# Fitting a minibinder to sigma-70 region 2

The target is a Pseudomonas protein containing an RNA polymerase sigma-70 region 2 domain, and our sequence may cover just that domain.

Target sequence: MDSVSHRDCTTHGDIRTLYVEHHSWLQGWLLRRMGCRSDAADLAHDTFLRLFAPSAVPRESDLRQPRAYLATVGSILSRGR

Starting binder, 78 residues: SEGERLIREIRKKGKKFGAPSKVRRFFFRMEEFYKILREKGLKLSKEEAREIKKARSRREIRRLRRKYRRKLKRLLLQ

Predicted starting complex, target first:
């Protein structure tokens, strides 16, 4: 029974996996919206930086569509620019 | 503390550059970056802190932007 609680620490939903699987896609998506490669790189970076914070761990429901989730966060951050 | 002082110094430097500018955005990003590192129990080294505080030119800012994007990538991939 105690081993089940170990599995609640997801390895597929962690920030490392999100970065490896989706960073290049997110940067391309942001580039198409912003038109500036440097700004797109900065926004993609800001998106993952925010998710690196301990208080901002994505919920399981957010990770059902991880690219949509990442694009939403990136769009919010672009408006605060 | 030393961390809090650095955050204030980075914020103060960013305010000198009026808005909107890529230089001011750089200092804002570094302030957020350092706050998040501290939440994770990490910090910038004293050398890194000095680099940020001394940055004045667009060339220096551009180099530091790339450097700290790479640093975050390394931290995420640990």
């Amino acid at each position: 029974m105690d081993s089940v609680s170990h599995r609640d620490c997801t390895t597929h939903g962690d920030i490392r996996t999100l970065y490896v699987e989706h960073h290049s896609w997110l940067q391309g998506w942001l580039l198409r919206r912003m038109g500036c490669r440097s700004d797109a790189a900065d926004l993609a970076h800001d998106t993952f930086l925010r998710l690196f914070a301990p208080s901002a761990v994505p919920r399981e429901s957010d990770l059902r569509q991880p690219r949509a989730y990442l694009a939403t966060v990136g769009s919010i951050l672009s408006r605060g620019r | 503390s030393e961390g809090e002082r650095l955050i204030r110094e980075i914020r103060k430097k960013g305010k000198k550059f009026g808005a909107p500018s890529k230089v001011r955005r750089f200092f804002f990003r570094m302030e957020e970056f350092y706050k998040i590192l501290r939440e994770k129990g990490l910090k910038l080294s004293k050398e890194e802190a000095r680099e940020i505080k001394k940055a004045r030119s667009r060339r220096e800012i551009r180099r530091l932007r790339r450097k700290y994007r790479r640093k975050l990538k390394r931290l995420l991939l640990q």

The target's site is mostly helical. It offers an acidic patch (D39, D42, D46) beside H45, a hydrophobic stretch (I15, Y19, F48, L49, F52), and loop residues including A53, P54 and R81. The binder faces it with helices 2 and 4.

Every structure and outcome here comes from computation, not measurement. Each mutant is built on and compared with the baseline, the best design so far. All changes are to the binder.

## 1. What happens when two basic side chains become neutral?

The changes are K to Q at position 22 and R to A at position 29. K22 grazes the target's C36 and D39, while R29 forms salt bridges with its D42 and D46.

Predicted affinity is much lower, and the model cannot place the binder reliably. Alanine cannot pair with the aspartates, a likely cost, though position 22 may contribute.

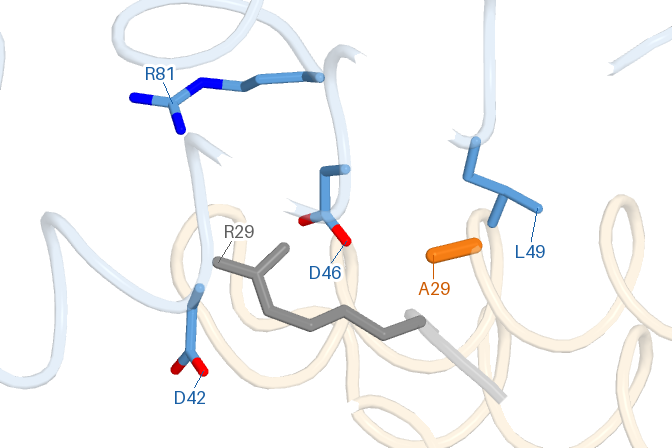
R to A at position 29 near the target's D42 and D46, with the old side chain gray, the new one orange and target residues blue. The close-ups each come from a single predicted structure, whose polar contacts are dashed; only those that persist from model to model count as bonds in the text.

## 2. How do threonine, tyrosine and valine fare?

This mutant has R to T at position 29, E to Y at 39 and R to V at 69. Both arginines pair with the target's D42, and E39 rests on its P54.

The result is far lower predicted affinity, with no dependable pose. Short, neutral replacements for the arginines probably leave the acidic patch poorly matched.

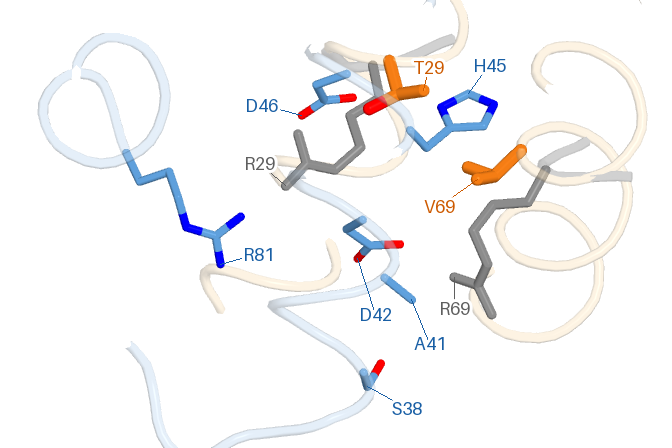
R to T at 29 and R to V at 69, overlaid on the baseline pose near the target's D42, H45 and D46.

## 3. Can hydrophobic side chains replace arginines?

We try R to L at position 25 and R to M at 29. R25 hydrogen-bonds to the backbone of the target's R81, despite their like charges, and R29 bridges the target's aspartates.

Predicted affinity falls sharply and the placement becomes uncertain. Methionine keeps much of arginine's length, so length alone may be insufficient.

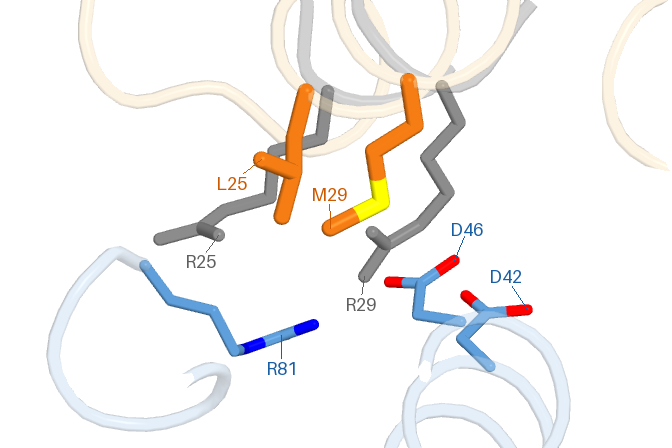
R to L at 25 and R to M at 29, overlaid on the baseline pose near the target's D42, D46 and R81.

## 4. What does threonine do on the hydrophobic stretch?

Here E to Q at position 32 joins L to T at 76. E32 has no consistent contact, whereas L76 packs against the target's I15, Y19, F48 and F52.

Predicted affinity is higher, and this becomes the baseline. Q32 brushes the target's L49, and T76 keeps only I15 and Y19. Hydrogen bonds from the binder's K40 and Y68 disappear too, so the contacts don't explain the gain. Removing a negative charge may suit this acidic site.

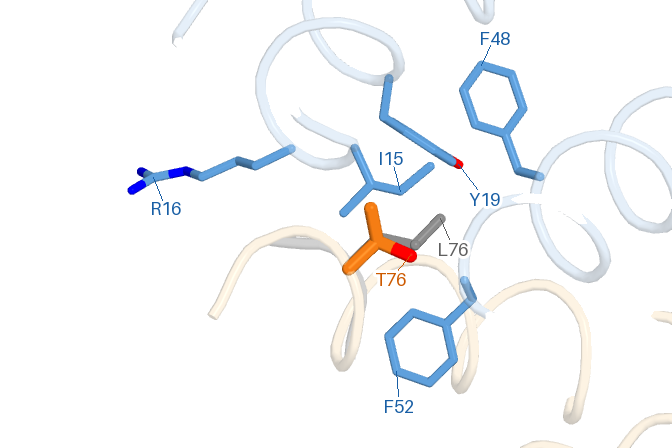
L to T at 76 among the target's I15, Y19, F48 and F52.

## 5. How does helix 4 take methionine and asparagine?

The pair is L to M at position 72 and K to N at 73. L72 nestles among the target's H45, F48, L49 and F52, and K73 lies on its Y19.

This mutant has much lower predicted affinity and no settled pose. The hollow may prefer leucine's branched shape, or asparagine may cover the tyrosine poorly.

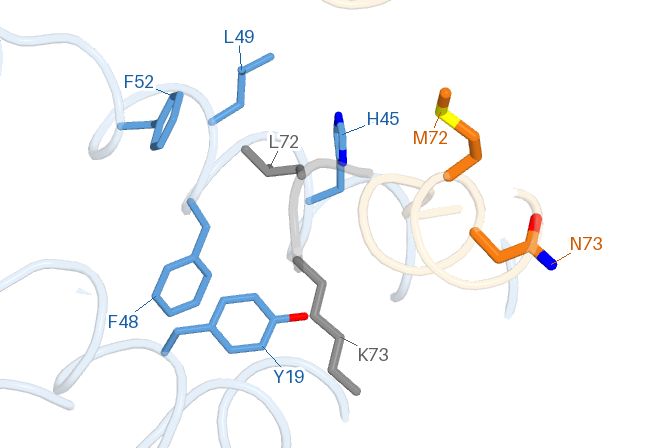
L to M at 72 and K to N at 73, overlaid on the baseline pose near the target's Y19, F48 and L49.

## 6. What about two aspartates and a tryptophan?

We make E to D at position 39, L to D at 42 and Y to W at 68. The old residues touch the target's P54, F52 and, lightly, H45, respectively.

Predicted affinity ends up far lower, without a credible arrangement. One plausible cost is swapping the binder's loop leucine for a charge beside an aromatic ring.

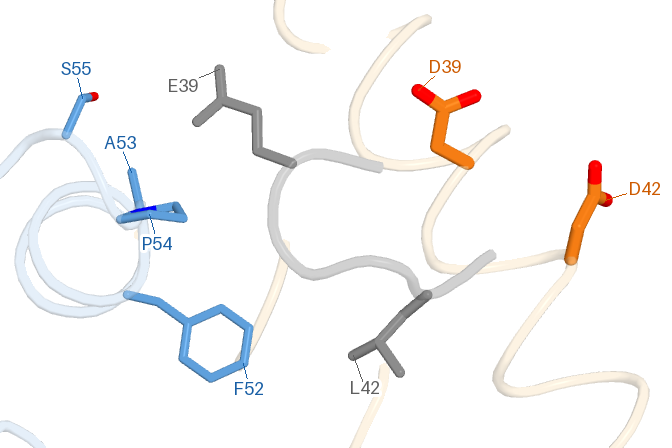
E to D at 39 and L to D at 42, overlaid on the baseline pose near the target's F52 and P54.

## 7. What do two more arginines do?

The changes are Q to R at position 32 and K to R at 40. Q32 skims the target's L49, and K40 packs on its F52 and P54.

Predicted affinity comes out higher, so both carry forward. R32 packs against the target's L49, while R40 keeps lysine's contacts and hydrogen-bonds to the backbone of the target's F52. Arginine's reach could help at either position.

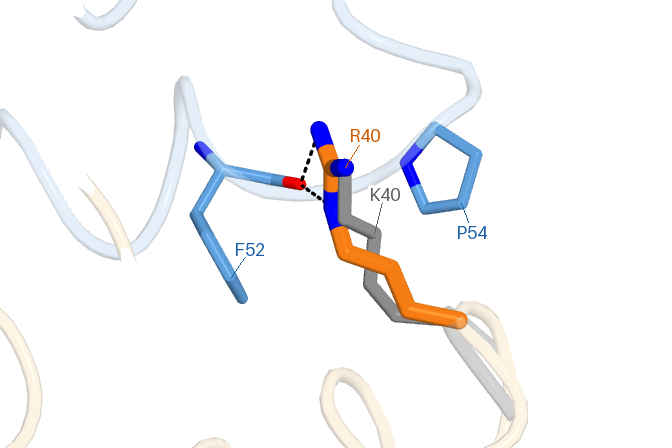
K to R at 40 beside the target's F52 and P54.

## 8. How much does charge on helix 4 matter?

This mutant combines R to E at position 65, R to A at 69 and L to I at 75. Both arginines form salt bridges with the target's D42, and L75 touches its F52.

The model gives much lower predicted affinity and no trustworthy pose. Removing both bridges while adding an acid near the target's D42 probably trades attraction for repulsion.

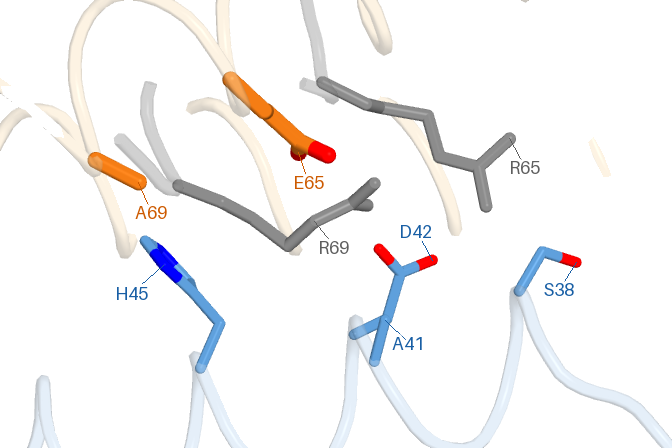
R to E at 65 and R to A at 69, overlaid on the baseline pose near the target's D42 and H45.

## 9. Does an aromatic ring suit position 69?

We pair E to D at position 39 with R to F at 69. E39 meets the target's P54, while R69 packs on its A41 and H45 and pairs with its D42.

Predicted affinity is far lower, and the pose is unresolved. Phenylalanine offers packing but no salt bridge, which may matter, though the shorter acid could also hurt.

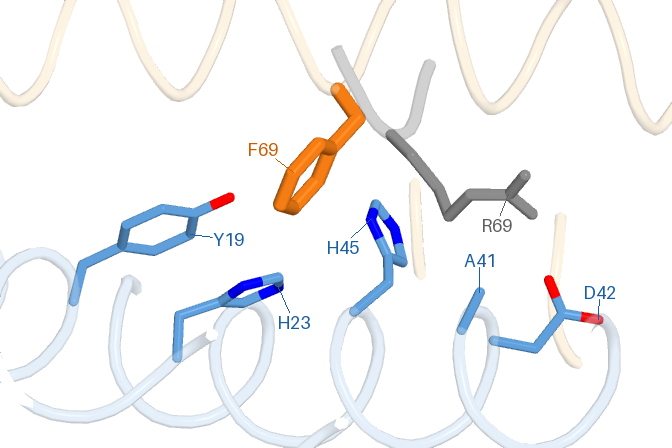
R to F at 69, overlaid on the baseline pose near the target's A41, D42 and H45.

## 10. What comes of leucine at 39 and lysine at 65?

The changes are E to L at position 39, which touches the target's P54, and R to K at 65, which pairs with its D42.

Predicted affinity drops a long way, leaving no reliable placement. Lysine preserves the charge and leucine could pack on proline, so the old contacts offer no clear explanation.

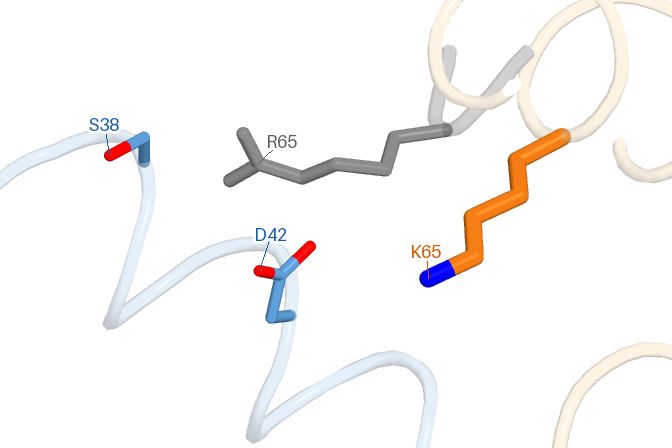
R to K at 65, overlaid on the baseline pose near the target's S38 and D42.

## 11. Is lysine equivalent to arginine at 29?

We test R to K at position 29 with L to R at 37. R29 bridges the target's D42 and D46, and L37 just reaches its F52.

Predicted affinity is much lower, with the binder's position in doubt. Arginine's broad, forked tip may fit the acidic patch better than lysine's, but the new charge at 37 clouds the comparison.

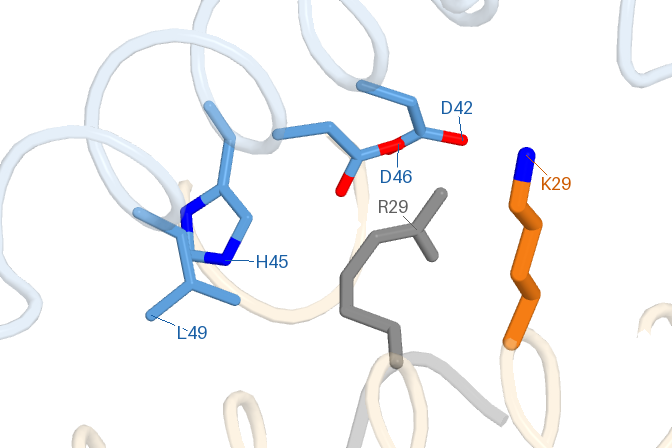
R to K at 29, overlaid on the baseline pose near the target's D42, H45 and D46.

## 12. What follows from three smaller residues?

The changes are P to G at position 20, R to Q at 32 and R to N at 65. P20 sits in a loop without steady target contact, R32 packs on the target's L49, and R65 pairs with its D42.

Higher predicted affinity makes this the baseline. G20 stays clear, while Q32 and N65 only graze their old partners. The binder's K22 gains a salt bridge to the target's D39, and R29 loses its bridge to D42 but packs against D46. Perhaps the charges settle into a better arrangement; no single change can take the credit.

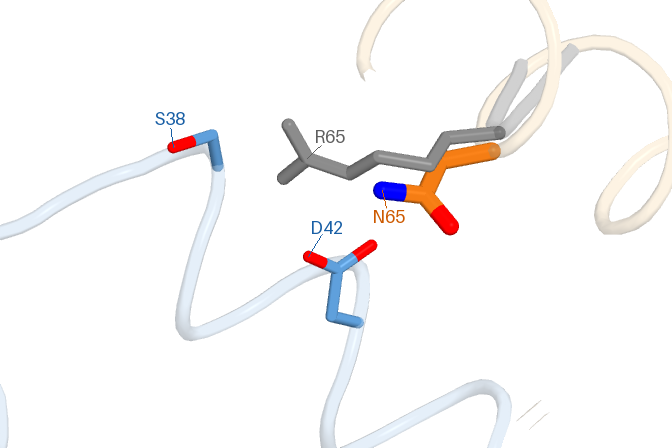
R to N at 65 near the target's S38 and D42.

## 13. What if position 25 turns acidic?

R to D at position 25 comes with R to K at 29. R25 lies against the target's like-charged R81, and R29 pairs with its D46.

A far lower predicted affinity follows, with no convincing pose. Aspartate might attract the target's R81, but would also approach the acidic patch. Lysine at 29 is again a suspect.

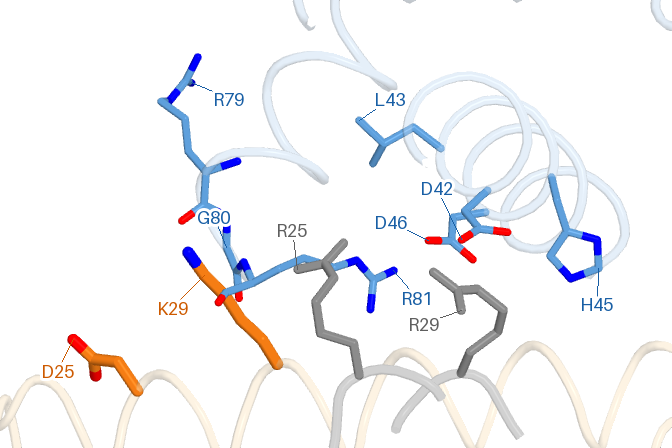
R to D at 25 and R to K at 29, overlaid on the baseline pose near the target's D46 and R81.

## 14. How do glutamine and tryptophan fit helix 4?

We make N to Q at position 65 and K to W at 73. N65 brushes the target's D42, and K73 rests on its Y19.

Predicted affinity is much lower, and no firm pose emerges. A rigid ring may fit against the tyrosine less well than lysine's flexible chain.

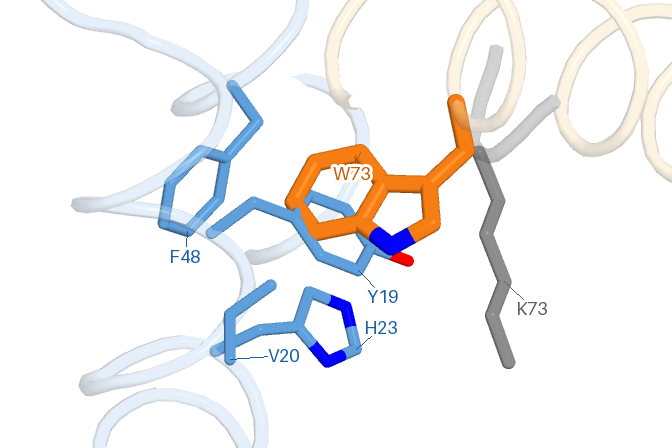
K to W at 73, overlaid on the baseline pose near the target's Y19 and H23.

## 15. What does a shift toward negative charge do?

This mutant has R to Q at position 25, Q to E at 32 and K to Y at 73. The old residues touch the target's R81, L49 (lightly) and Y19, respectively.

Predicted affinity is far lower. Q25 and E32 make no steady contact. Y73 still meets the target's Y19, but the binder's T76 shifts from that ring to F52, and L77 loses both the ring and its backbone hydrogen bond to the target's R16. The end of helix 4 seems displaced, and the charge shift probably suits the site poorly.

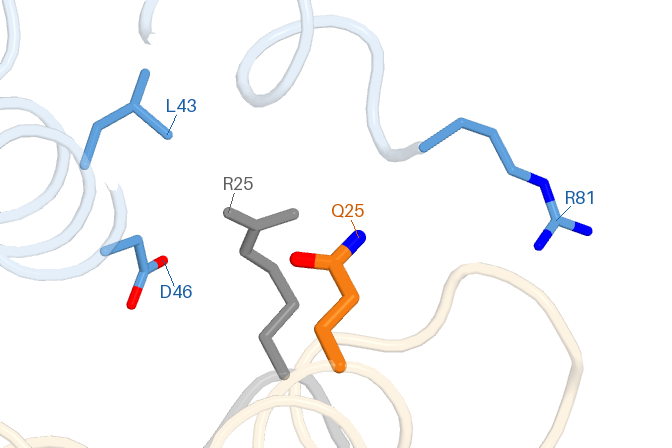
R to Q at 25 near the target's D46 and R81.

## 16. How does extra bulk sit at the end of helix 4?

We try K to R at position 73 and L to F at both 75 and 77. K73 and L77 touch the target's Y19, and L75 its F52.

The mutant shows much lower predicted affinity and cannot be placed with confidence. Position 73 stays positive, so crowding is a likelier cause than charge.

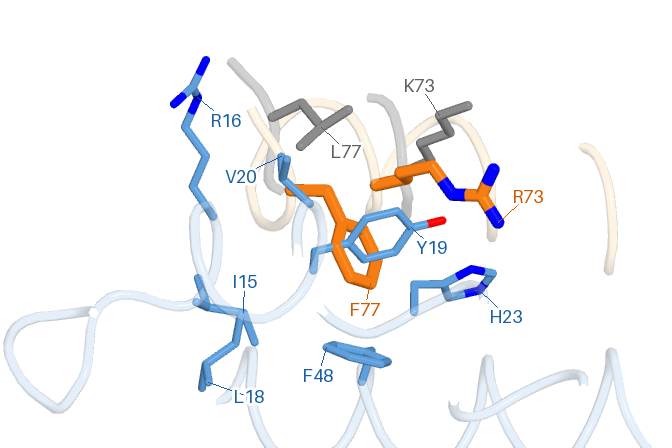
K to R at 73 and L to F at 77, overlaid on the baseline pose near the target's R16 and Y19.

## 17. What if a phenylalanine moves along helix 2?

The changes are F to Q at position 28, which grazes the target's R81, and E to F at 39, which packs on its P54.

Predicted affinity is far lower, with no clear pose. Rings often pack well on proline, so these contacts don't explain the loss.

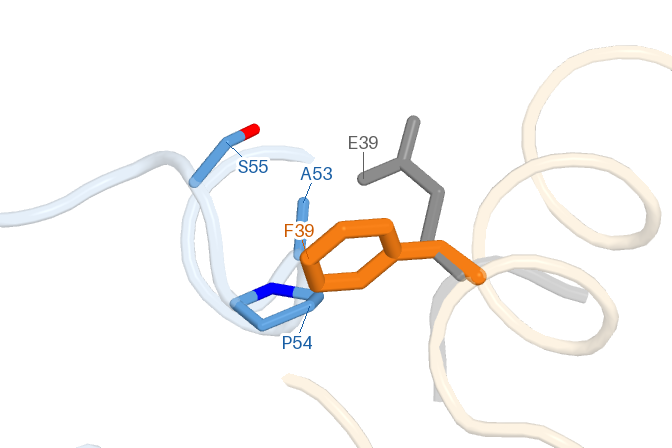
E to F at 39, overlaid on the baseline pose near the target's A53 and P54.

## 18. How do isoleucine and glycine behave in helix 2?

We combine K to I at position 22 with R to G at 40. K22 pairs with the target's D39, and R40 grips its F52 and P54.

Predicted affinity is much lower and the pose uncertain. Neither replacement can make the old polar contacts, and glycine may also loosen the helix.

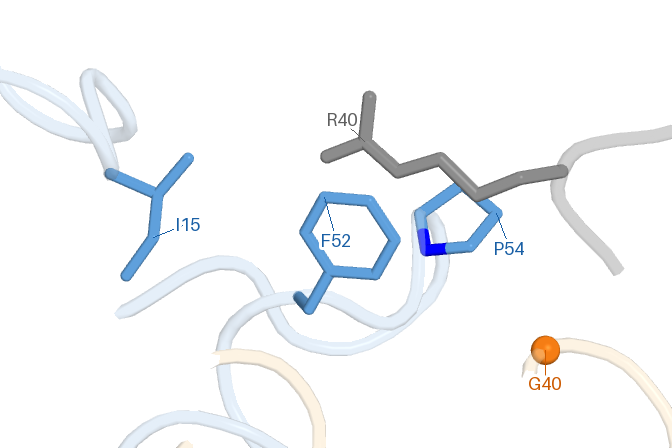
R to G at 40, overlaid on the baseline pose near the target's F52 and P54.

## 19. What do arginine and serine do beside the target's loop?

The changes are I to R at position 36 and E to S at 39. I36 packs on the target's L49, F52 and A53, and E39 on its P54.

Once more predicted affinity is far lower, without a reliable pose. Arginine probably suits this nonpolar spot poorly, and serine may fall short of the proline.

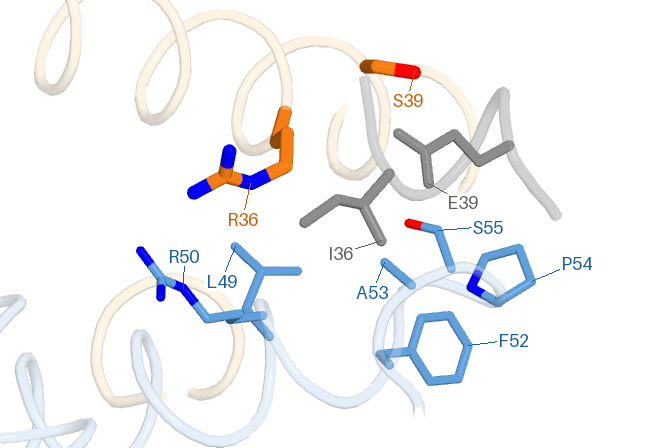
I to R at 36 and E to S at 39, overlaid on the baseline pose near the target's L49, F52 and P54.

## What this target wants

The best design is mutant 12, with a confidently modelled interface and much higher predicted affinity than the start. It carries P to G at 20, E to Q at 32, K to R at 40, R to N at 65 and L to T at 76.

Final binder: SEGERLIREIRKKGKKFGAGSKVRRFFFRMEQFYKILRERGLKLSKEEAREIKKARSRREIRRLNRKYRRKLKRLTLQ

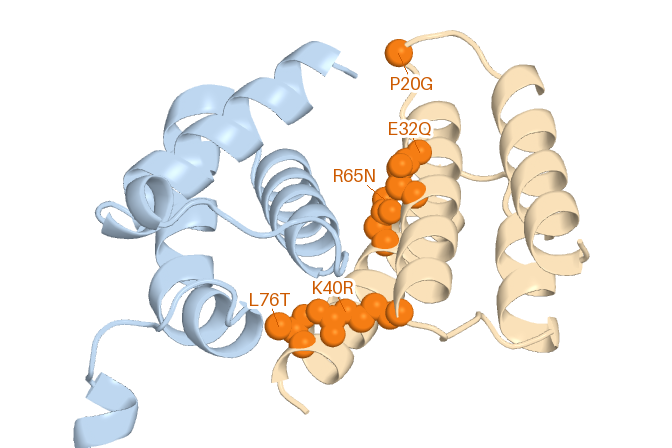
The final complex, with the target pale blue, the binder pale orange and side chains that differ from the start as orange spheres.

The predictions favor positive side chains facing the target's acidic patch: the binder's R29 at D46, R69 at D42 and K22 at D39. Position 65 can do without a charge, as asparagine shows.

They also favor nonpolar packing from the binder's F33, I36, L72 and L75 over the target's L49 and F52. Nearby, the binder's R40 holds the backbone of F52, and its E39 rests on P54. The target's Y19 is covered by the binder's K73, T76 and L77.

Changes always came in groups, so individual preferences remain inferences. Still, every mutant that replaces the binder's R29, E39, R69 or K73 has far lower predicted affinity. The predictions favor keeping those four, and avoiding new acids near the target's aspartates, charges on its hydrophobic stretch and extra bulk around its Y19.